Q: How does a small helical binder hold a surface where aromatic and aliphatic side chains lie among amides and charges?

A: It has to cover the greasy patches while giving nearby polar groups suitable partners. Here that surface belongs to a tetratricopeptide repeat protein from Vibrionales. Every structure and outcome discussed comes from prediction, with nothing measured in an assay.

Q: These are the sequences.

Target: MDLQQCWTHYLKAEQLLEQGHWPEAHYLYELVLSHLPSHLQDALMDNETKPCQFSCLVTGLRDAAVSQSEILNKMGQHQRAFDLLNQTYAQLQFVSIESFDLVQATQHVIQNQCEDLLRHMGAFCSAQRSAQWMLEFEHVQKAHHYFSTLKQYNSAMESSHTIN

Starting binder: MEELFELYREFARTSDPEEAAELAALLARAYADDGDDDRYVRQARKFLELIERFEDDEEFRRR

The predicted pose of the binder on its target:
Amino acid sequence: MDLQQCWTHYLKAEQLLEQGHWPEAHYLYELVLSHLPSHLQDALMDNETKPCQFSCLVTGLRDAAVSQSEILNKMGQHQRAFDLLNQTYAQLQFVSIESFDLVQATQHVIQNQCEDLLRHMGAFCSAQRSAQWMLEFEHVQKAHHYFSTLKQYNSAMESSHTIN
Amino acid sequence: MEELFELYREFARTSDPEEAAELAALLARAYADDGDDDRYVRQARKFLELIERFEDDEEFRRR
Repeated sequence: MDLQQCWTHYLKAEQLLEQGHWPEAHYLYELVLSHLPSHLQDALMDNETKPCQFSCLVTGLRDAAVSQSEILNKMGQHQRAFDLLNQTYAQLQFVSIESFDLVQATQHVIQNQCEDLLRHMGAFCSAQRSAQWMLEFEHVQKAHHYFSTLKQYNSAMESSHTIN
Repeated sequence: MEELFELYREFARTSDPEEAAELAALLARAYADDGDDDRYVRQARKFLELIERFEDDEEFRRR
């Protein structure tokens, strides 16, 4: 599935979900989420990718993951819903540590989406009123803190560099 | 990608950065040996580099 087909399916899935046709939306979101991560990675490696294009991929990936997670929760598949949010979070954080100029140019978008994913995971885990789910969220919070620390460290190192 | 998510998941469960660095090193070698996509190898190696440099920098860690 090429990128244009991914966007077509994404837009159709949004329309279907708004109309209450969640089984059909679920199917289309599954196709989008199966292919969009690879397109994000390809765009990162493409010297012609513009920041606005990359930001659209990041935001679209987060939007699809959040919508699919909500459908999965309605189906009672809570672990799958949480893992989808968590997997998407991880995908974006591993992109965020890359040294490409494109990443630096879009870092604020990437971090905004990561923080939004964190909020969704936190809201779900808190709503369960379960020590087990709060432990799951605590693991993600620790990962978030560590990624933030590594990026601050990496940023300090790069801001002092202008030499080999 | 599934291997990188497994690295992240084990990293999220551990509180020991040295264990995370060992996992990242194993994953980077596994990607390289299989001839997997360079992008995931690059991300695993960058993660390892940051962890190792952060752990070696005593002055920054004290802050």

The first round changes the binder's leucine 50 to threonine and isoleucine 51 to tyrosine. Is that predicted to be beneficial, detrimental or neutral?

A: Detrimental. In helix 3, Leu50 lies against target Ile97, Leu150 and Asn154, and Ile51 against target Tyr146. The variant has no reliable placement. Threonine may cover too little or tyrosine may crowd, but their effects can't be separated.

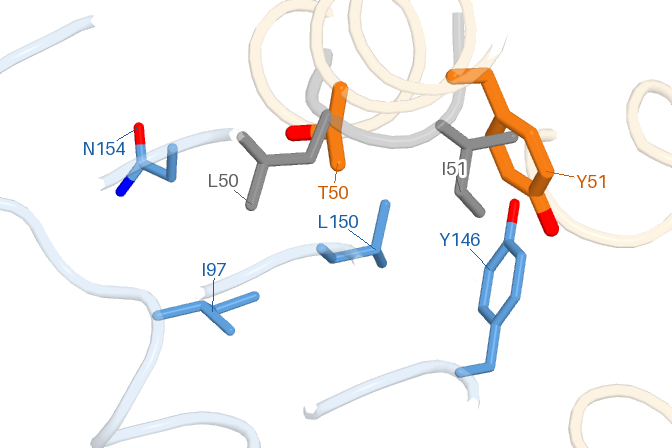
Leucine 50 to threonine and isoleucine 51 to tyrosine, overlaid on the earlier pose near target Ile97, Tyr146 and Leu150, with old side chains gray, new ones orange and target residues blue. Dashes in these pictures mark polar contacts in a single prediction; the text goes by what most predictions agree on, which may be fewer bonds.

Q: Does the binder attach better with serine 15 to valine and glutamine 43 to methionine?

A: No, it is predicted to attach less well, and its position becomes uncertain. Ser15, in a loop, only grazes target Lys142, while Gln43 in helix 3 hydrogen-bonds to target Gln41 and Glu98. Methionine can't replace those bonds, a plausible but unisolated cause.

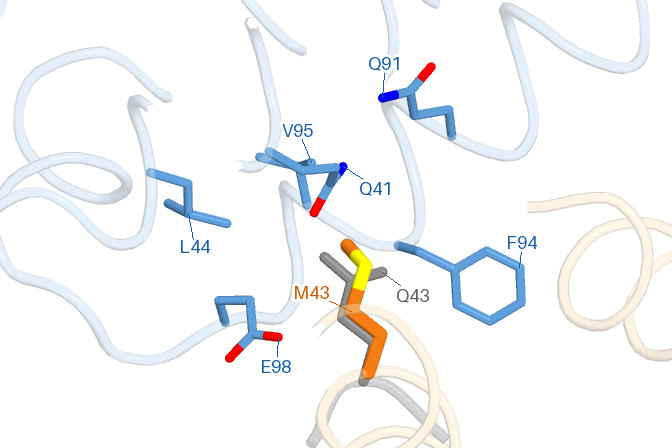
Glutamine 43 to methionine near target Gln41, Phe94 and Glu98.

Q: Does alanine 12 to methionine leave binding unchanged?

A: No, predicted binding goes down. Ala12 in helix 1 rests on target His139, and the variant finds no dependable pose. There may be too little room for a long side chain.

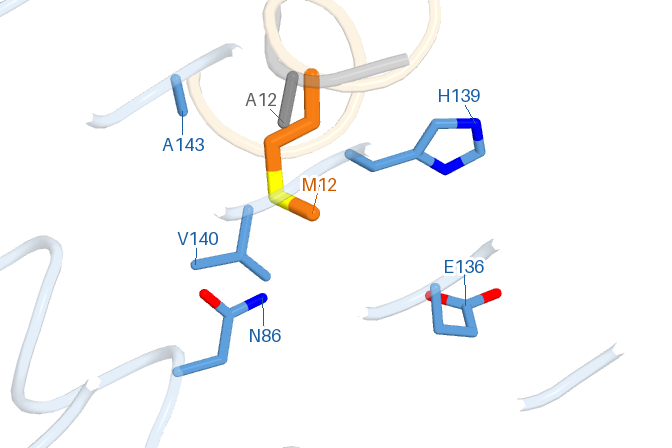
Alanine 12 to methionine near target Glu136, His139 and Ala143.

Q: Is binding preserved with leucine 4 to tryptophan?

A: Preserved and improved, the prediction says. Leu4 in helix 1 touches only target Phe94, whereas Trp4 also spreads over Gln87, Ala90 and Gln91. Its broad rings probably cover this patch more fully. Binder Arg9 also gains a salt bridge with target Glu136, though binder Tyr8 loses its hydrogen bond to target Asn86. This becomes the working design.

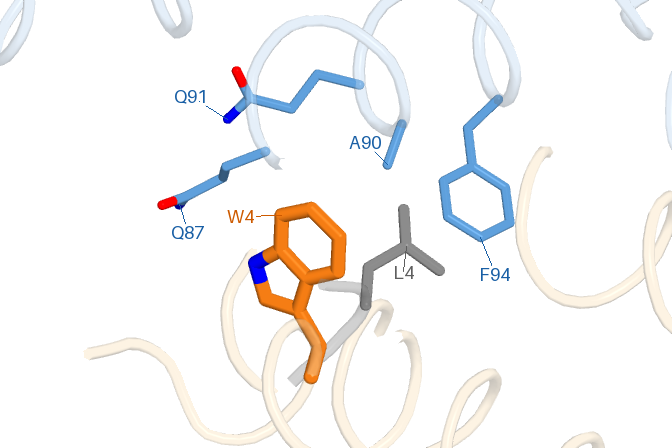
Leucine 4 to tryptophan near target Gln87, Ala90, Gln91 and Phe94.

Q: Tighter or looser after phenylalanine 11 to leucine and phenylalanine 54 to histidine?

A: Looser, as modelled. Phe11 in helix 1 meets target Tyr146, while Leu11 just brushes target Lys142. Phe54 in helix 3 covers target Thr149, Leu150 and Tyr153, but the smaller, more polar His54 keeps no stable contact. Lost hydrophobic packing is the likely cost, from either edit or both.

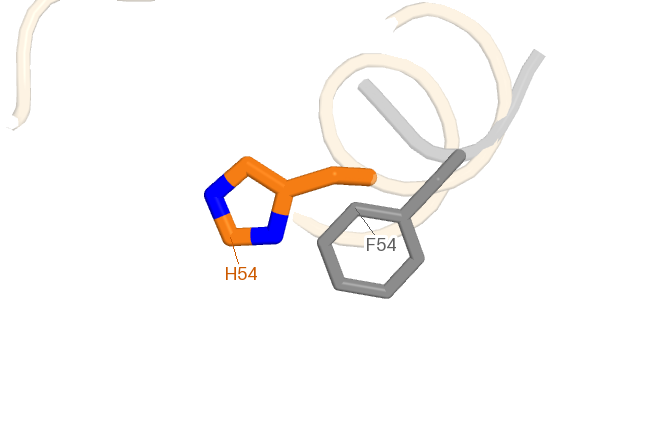
Phenylalanine 54 to histidine, with the old binder overlaid on the new pose and no target residue near enough to draw.

Q: Will the target be held less tightly after phenylalanine 47 to aspartate?

A: Yes, much less tightly in the prediction. Phe47 in helix 3 sits among target Phe94, Ile97, Phe147 and Leu150, and the variant has no convincing pose. Burying a carboxylate there would presumably mean stripping away its water with no partner to compensate.

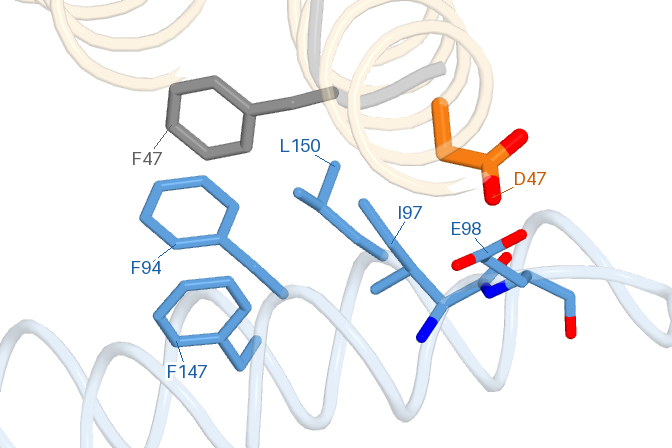
Phenylalanine 47 to aspartate, overlaid on the earlier pose near target Phe94, Ile97, Phe147 and Leu150.

Q: Which label fits aspartate 37 to phenylalanine with phenylalanine 60 to alanine: beneficial, detrimental or neutral?

A: Strongly detrimental to predicted binding, with no trustworthy pose. Asp37, in a loop, has no lasting target contact, while Phe60 in helix 4 leans on target Tyr153. Alanine removes that ring, but the altered loop could also be responsible.

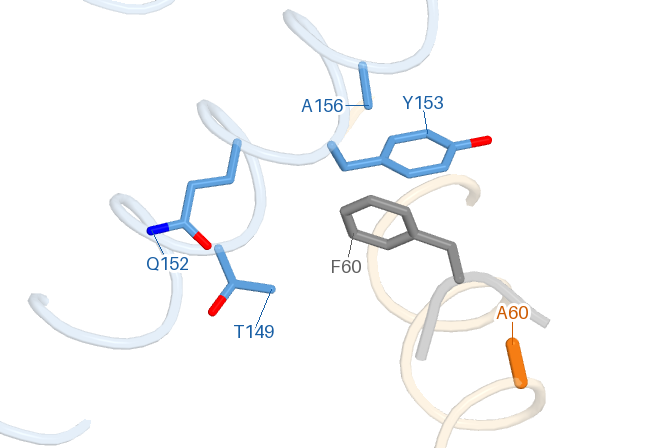
Phenylalanine 60 to alanine, overlaid on the earlier pose near target Gln152 and Tyr153.

Q: Does phenylalanine 60 to arginine make the binder attach better?

A: No, predicted attachment is about as before. Arg60 gives up the contact with target Tyr153 and settles on nothing else. That contact seems dispensable, so its loss alone hardly explains the previous round. The working design keeps Phe60.

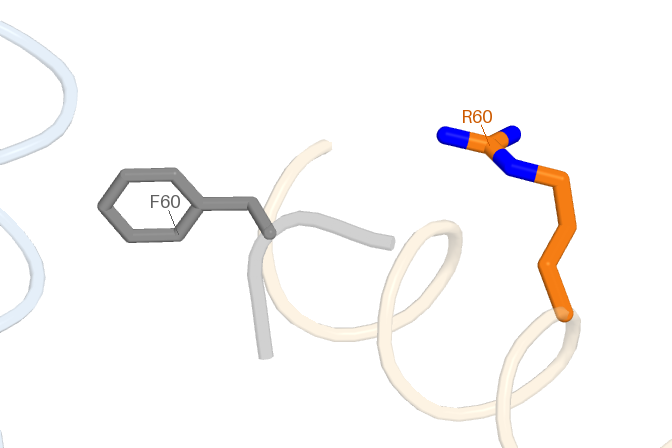
Phenylalanine 60 to arginine, with the old binder overlaid on the new pose and no target residue near enough to draw.

Q: Is binding unchanged by phenylalanine 5 to histidine?

A: No, computed binding falls sharply. Phe5 in helix 1 lies across target Asp83, Asn86 and Gln87, and the variant can't be placed with confidence. Although these neighbours are polar, they seem to suit a larger ring.

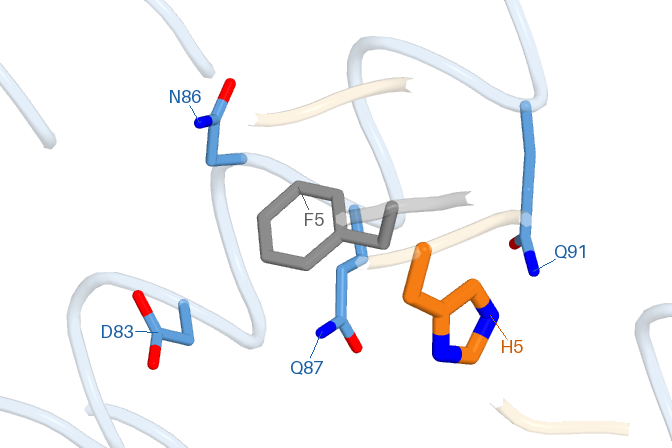
Phenylalanine 5 to histidine near target Asp83, Asn86 and Gln87.

Q: Does binding survive arginine 39 to asparagine?

A: Yes, and it is predicted to improve. Arg39 in helix 3 rests on target Met45. Asn39 instead nestles against target Gln41 and hydrogen-bonds to its backbone. A short amide probably makes this bond with less loss of freedom than a long, flexible arginine would. Asn39 joins Trp4 in the working design.

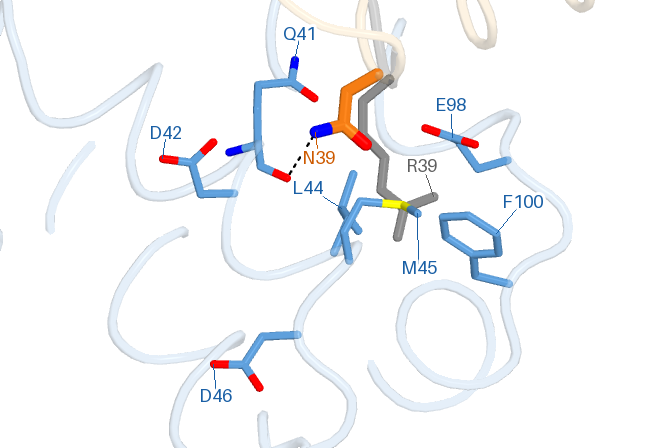
Arginine 39 to asparagine near target Gln41, Asp42 and Met45.

Q: Is the hold tighter or looser with phenylalanine 5 to tyrosine and glutamine 43 to arginine?

A: Much looser, by prediction. Tyr5 keeps the old packing and adds hydrogen bonds to target Asp83 and Asn86. Arg43 still bonds to target Gln41 and forms a salt bridge with Glu98, but leaves Phe94 and Val95. Meanwhile binder Arg42 loses its own bridge to target Glu98. The arginines may compete, though neither edit is tested alone.

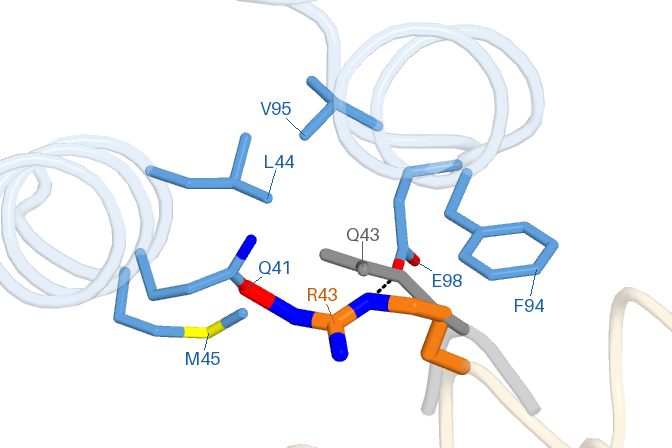
Glutamine 43 to arginine near target Gln41, Phe94, Val95 and Glu98.

Q: With Asn39 now present, will phenylalanine 5 to histidine loosen the hold?

A: Yes, the predicted loss is again large. His5 hydrogen-bonds to target Gln87 but no longer reaches Asp83 or Asn86, and binder Trp4 slips off target Gln87. The new bond apparently can't repay the lost coverage.

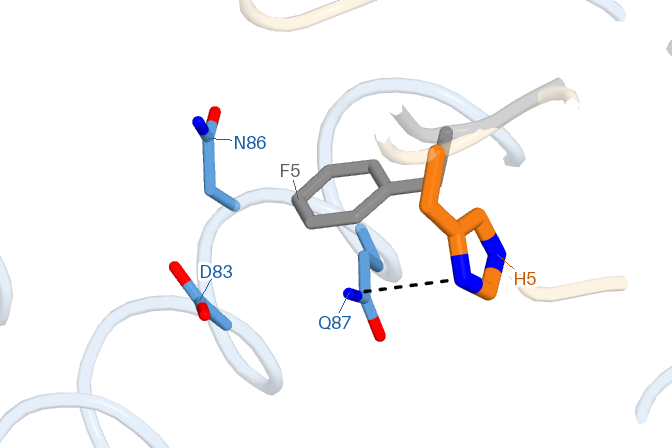
Phenylalanine 5 to histidine beside target Asp83, Asn86 and Gln87.

Q: Is glutamine 43 to serine beneficial, detrimental or neutral?

A: Strongly detrimental, as computed. Gln43 bonds to target Gln41 and Glu98 while lying against Phe94 and Val95. Ser43 only skims target Phe94, Ile97 and Glu98. It is polar too, but seems too short to do either job.

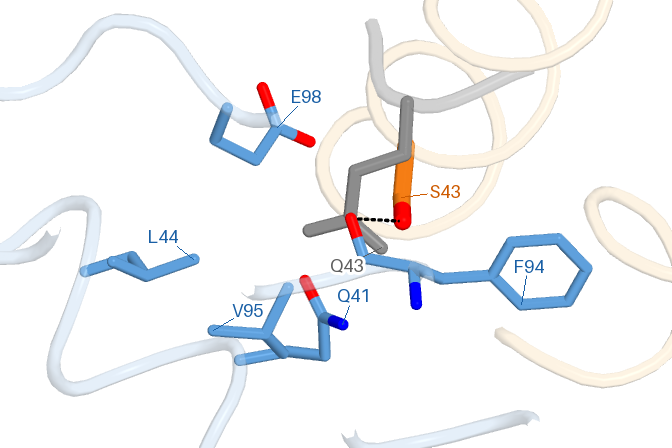
Glutamine 43 to serine near target Gln41, Phe94 and Glu98.

Q: Is attachment better after aspartate 37 to glutamate and arginine 42 to aspartate?

A: No, it is expected to be far weaker. Asp37 now sits near the like charge of target Asp42, and Arg42 in helix 3 pairs with target Glu98 and touches Phe100. Neither replacement holds a contact, and binder Asn39 and Gln43 lose their bonds to target Gln41. Charge reversal beside target Glu98 is the likelier cause, though it isn't isolated.

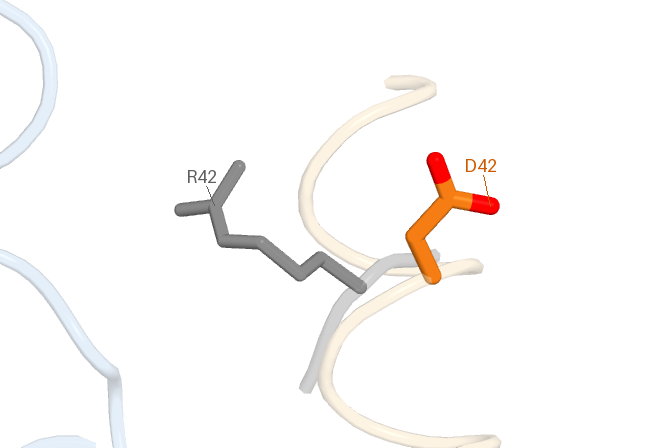
Arginine 42 to aspartate, with the old binder overlaid on the new pose and no target residue near enough to draw.

Q: Does phenylalanine 11 to tyrosine leave binding as it is?

A: Yes, essentially unchanged in the prediction. Tyr11 lacks the steady contact that Phe11 makes with target Tyr146, so that contact appears to matter little. The working design retains Phe11.

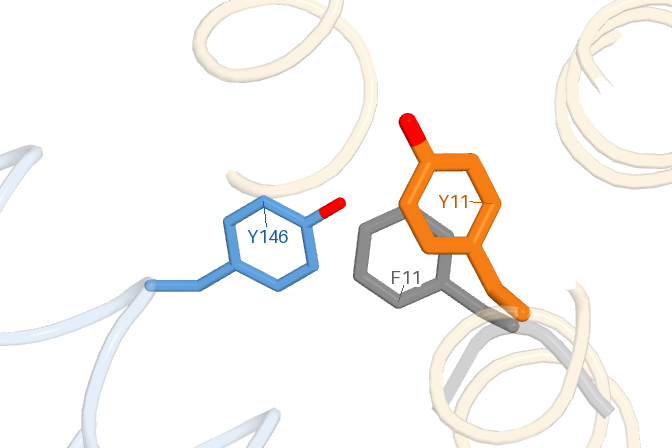
Phenylalanine 11 to tyrosine beside target Tyr146.

Q: Is binding preserved with phenylalanine 5 to tyrosine and isoleucine 51 to valine?

A: Preserved and improved, as modelled, and both edits are kept. Tyr5 retains the ring packing while hydrogen-bonding to target Asp83 and Asn86. The smaller Val51 still touches target Tyr146 and Leu150. Binder Ser15 gains a hydrogen bond to target Lys142, as does binder Glu55 to target Tyr146. The credit can't be divided, but the result suggests Arg43 was the liability when it accompanied Tyr5.

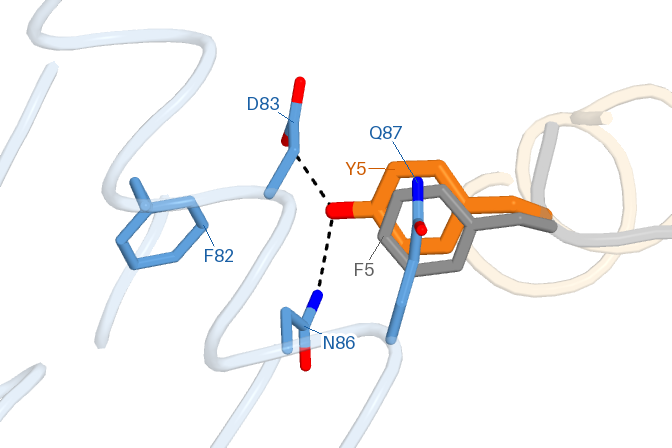
Phenylalanine 5 to tyrosine near target Asp83, Asn86 and Gln87.

Q: Which design is best overall?

A: The one carrying Trp4, Tyr5, Asn39 and Val51. It is predicted to bind far better than the start, with a confidently modelled interface.

Final binder: MEEWYELYREFARTSDPEEAAELAALLARAYADDGDDDNYVRQARKFLELVERFEDDEEFRRR

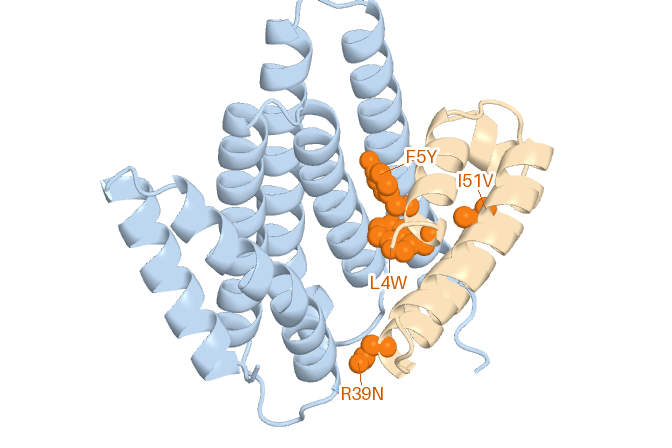
The final complex, with the target pale blue, the binder pale orange and side chains that differ from the start as orange spheres.

Q: What does this target want from a binder?

A: The predictions favor large rings on helix 1: Trp4 over target Ala90 and Phe94, and phenylalanine or tyrosine at binder position 5 across target Asp83, Asn86 and Gln87. On helix 3 they favor Phe47 in the hydrophobic cluster and, on evidence from paired edits, aliphatic side chains at 50 and 51 with Phe54 beside them.

Around target Gln41 and Glu98, they favor the binder's short Asn39, longer Gln43 and, less certainly, positive Arg42. Binder positions 11 and 60 tolerate some change. The predictions argue against histidine at 5, methionine at 12, aspartate at 47, serine at 43, and probably arginine at 43 or an acid at 42.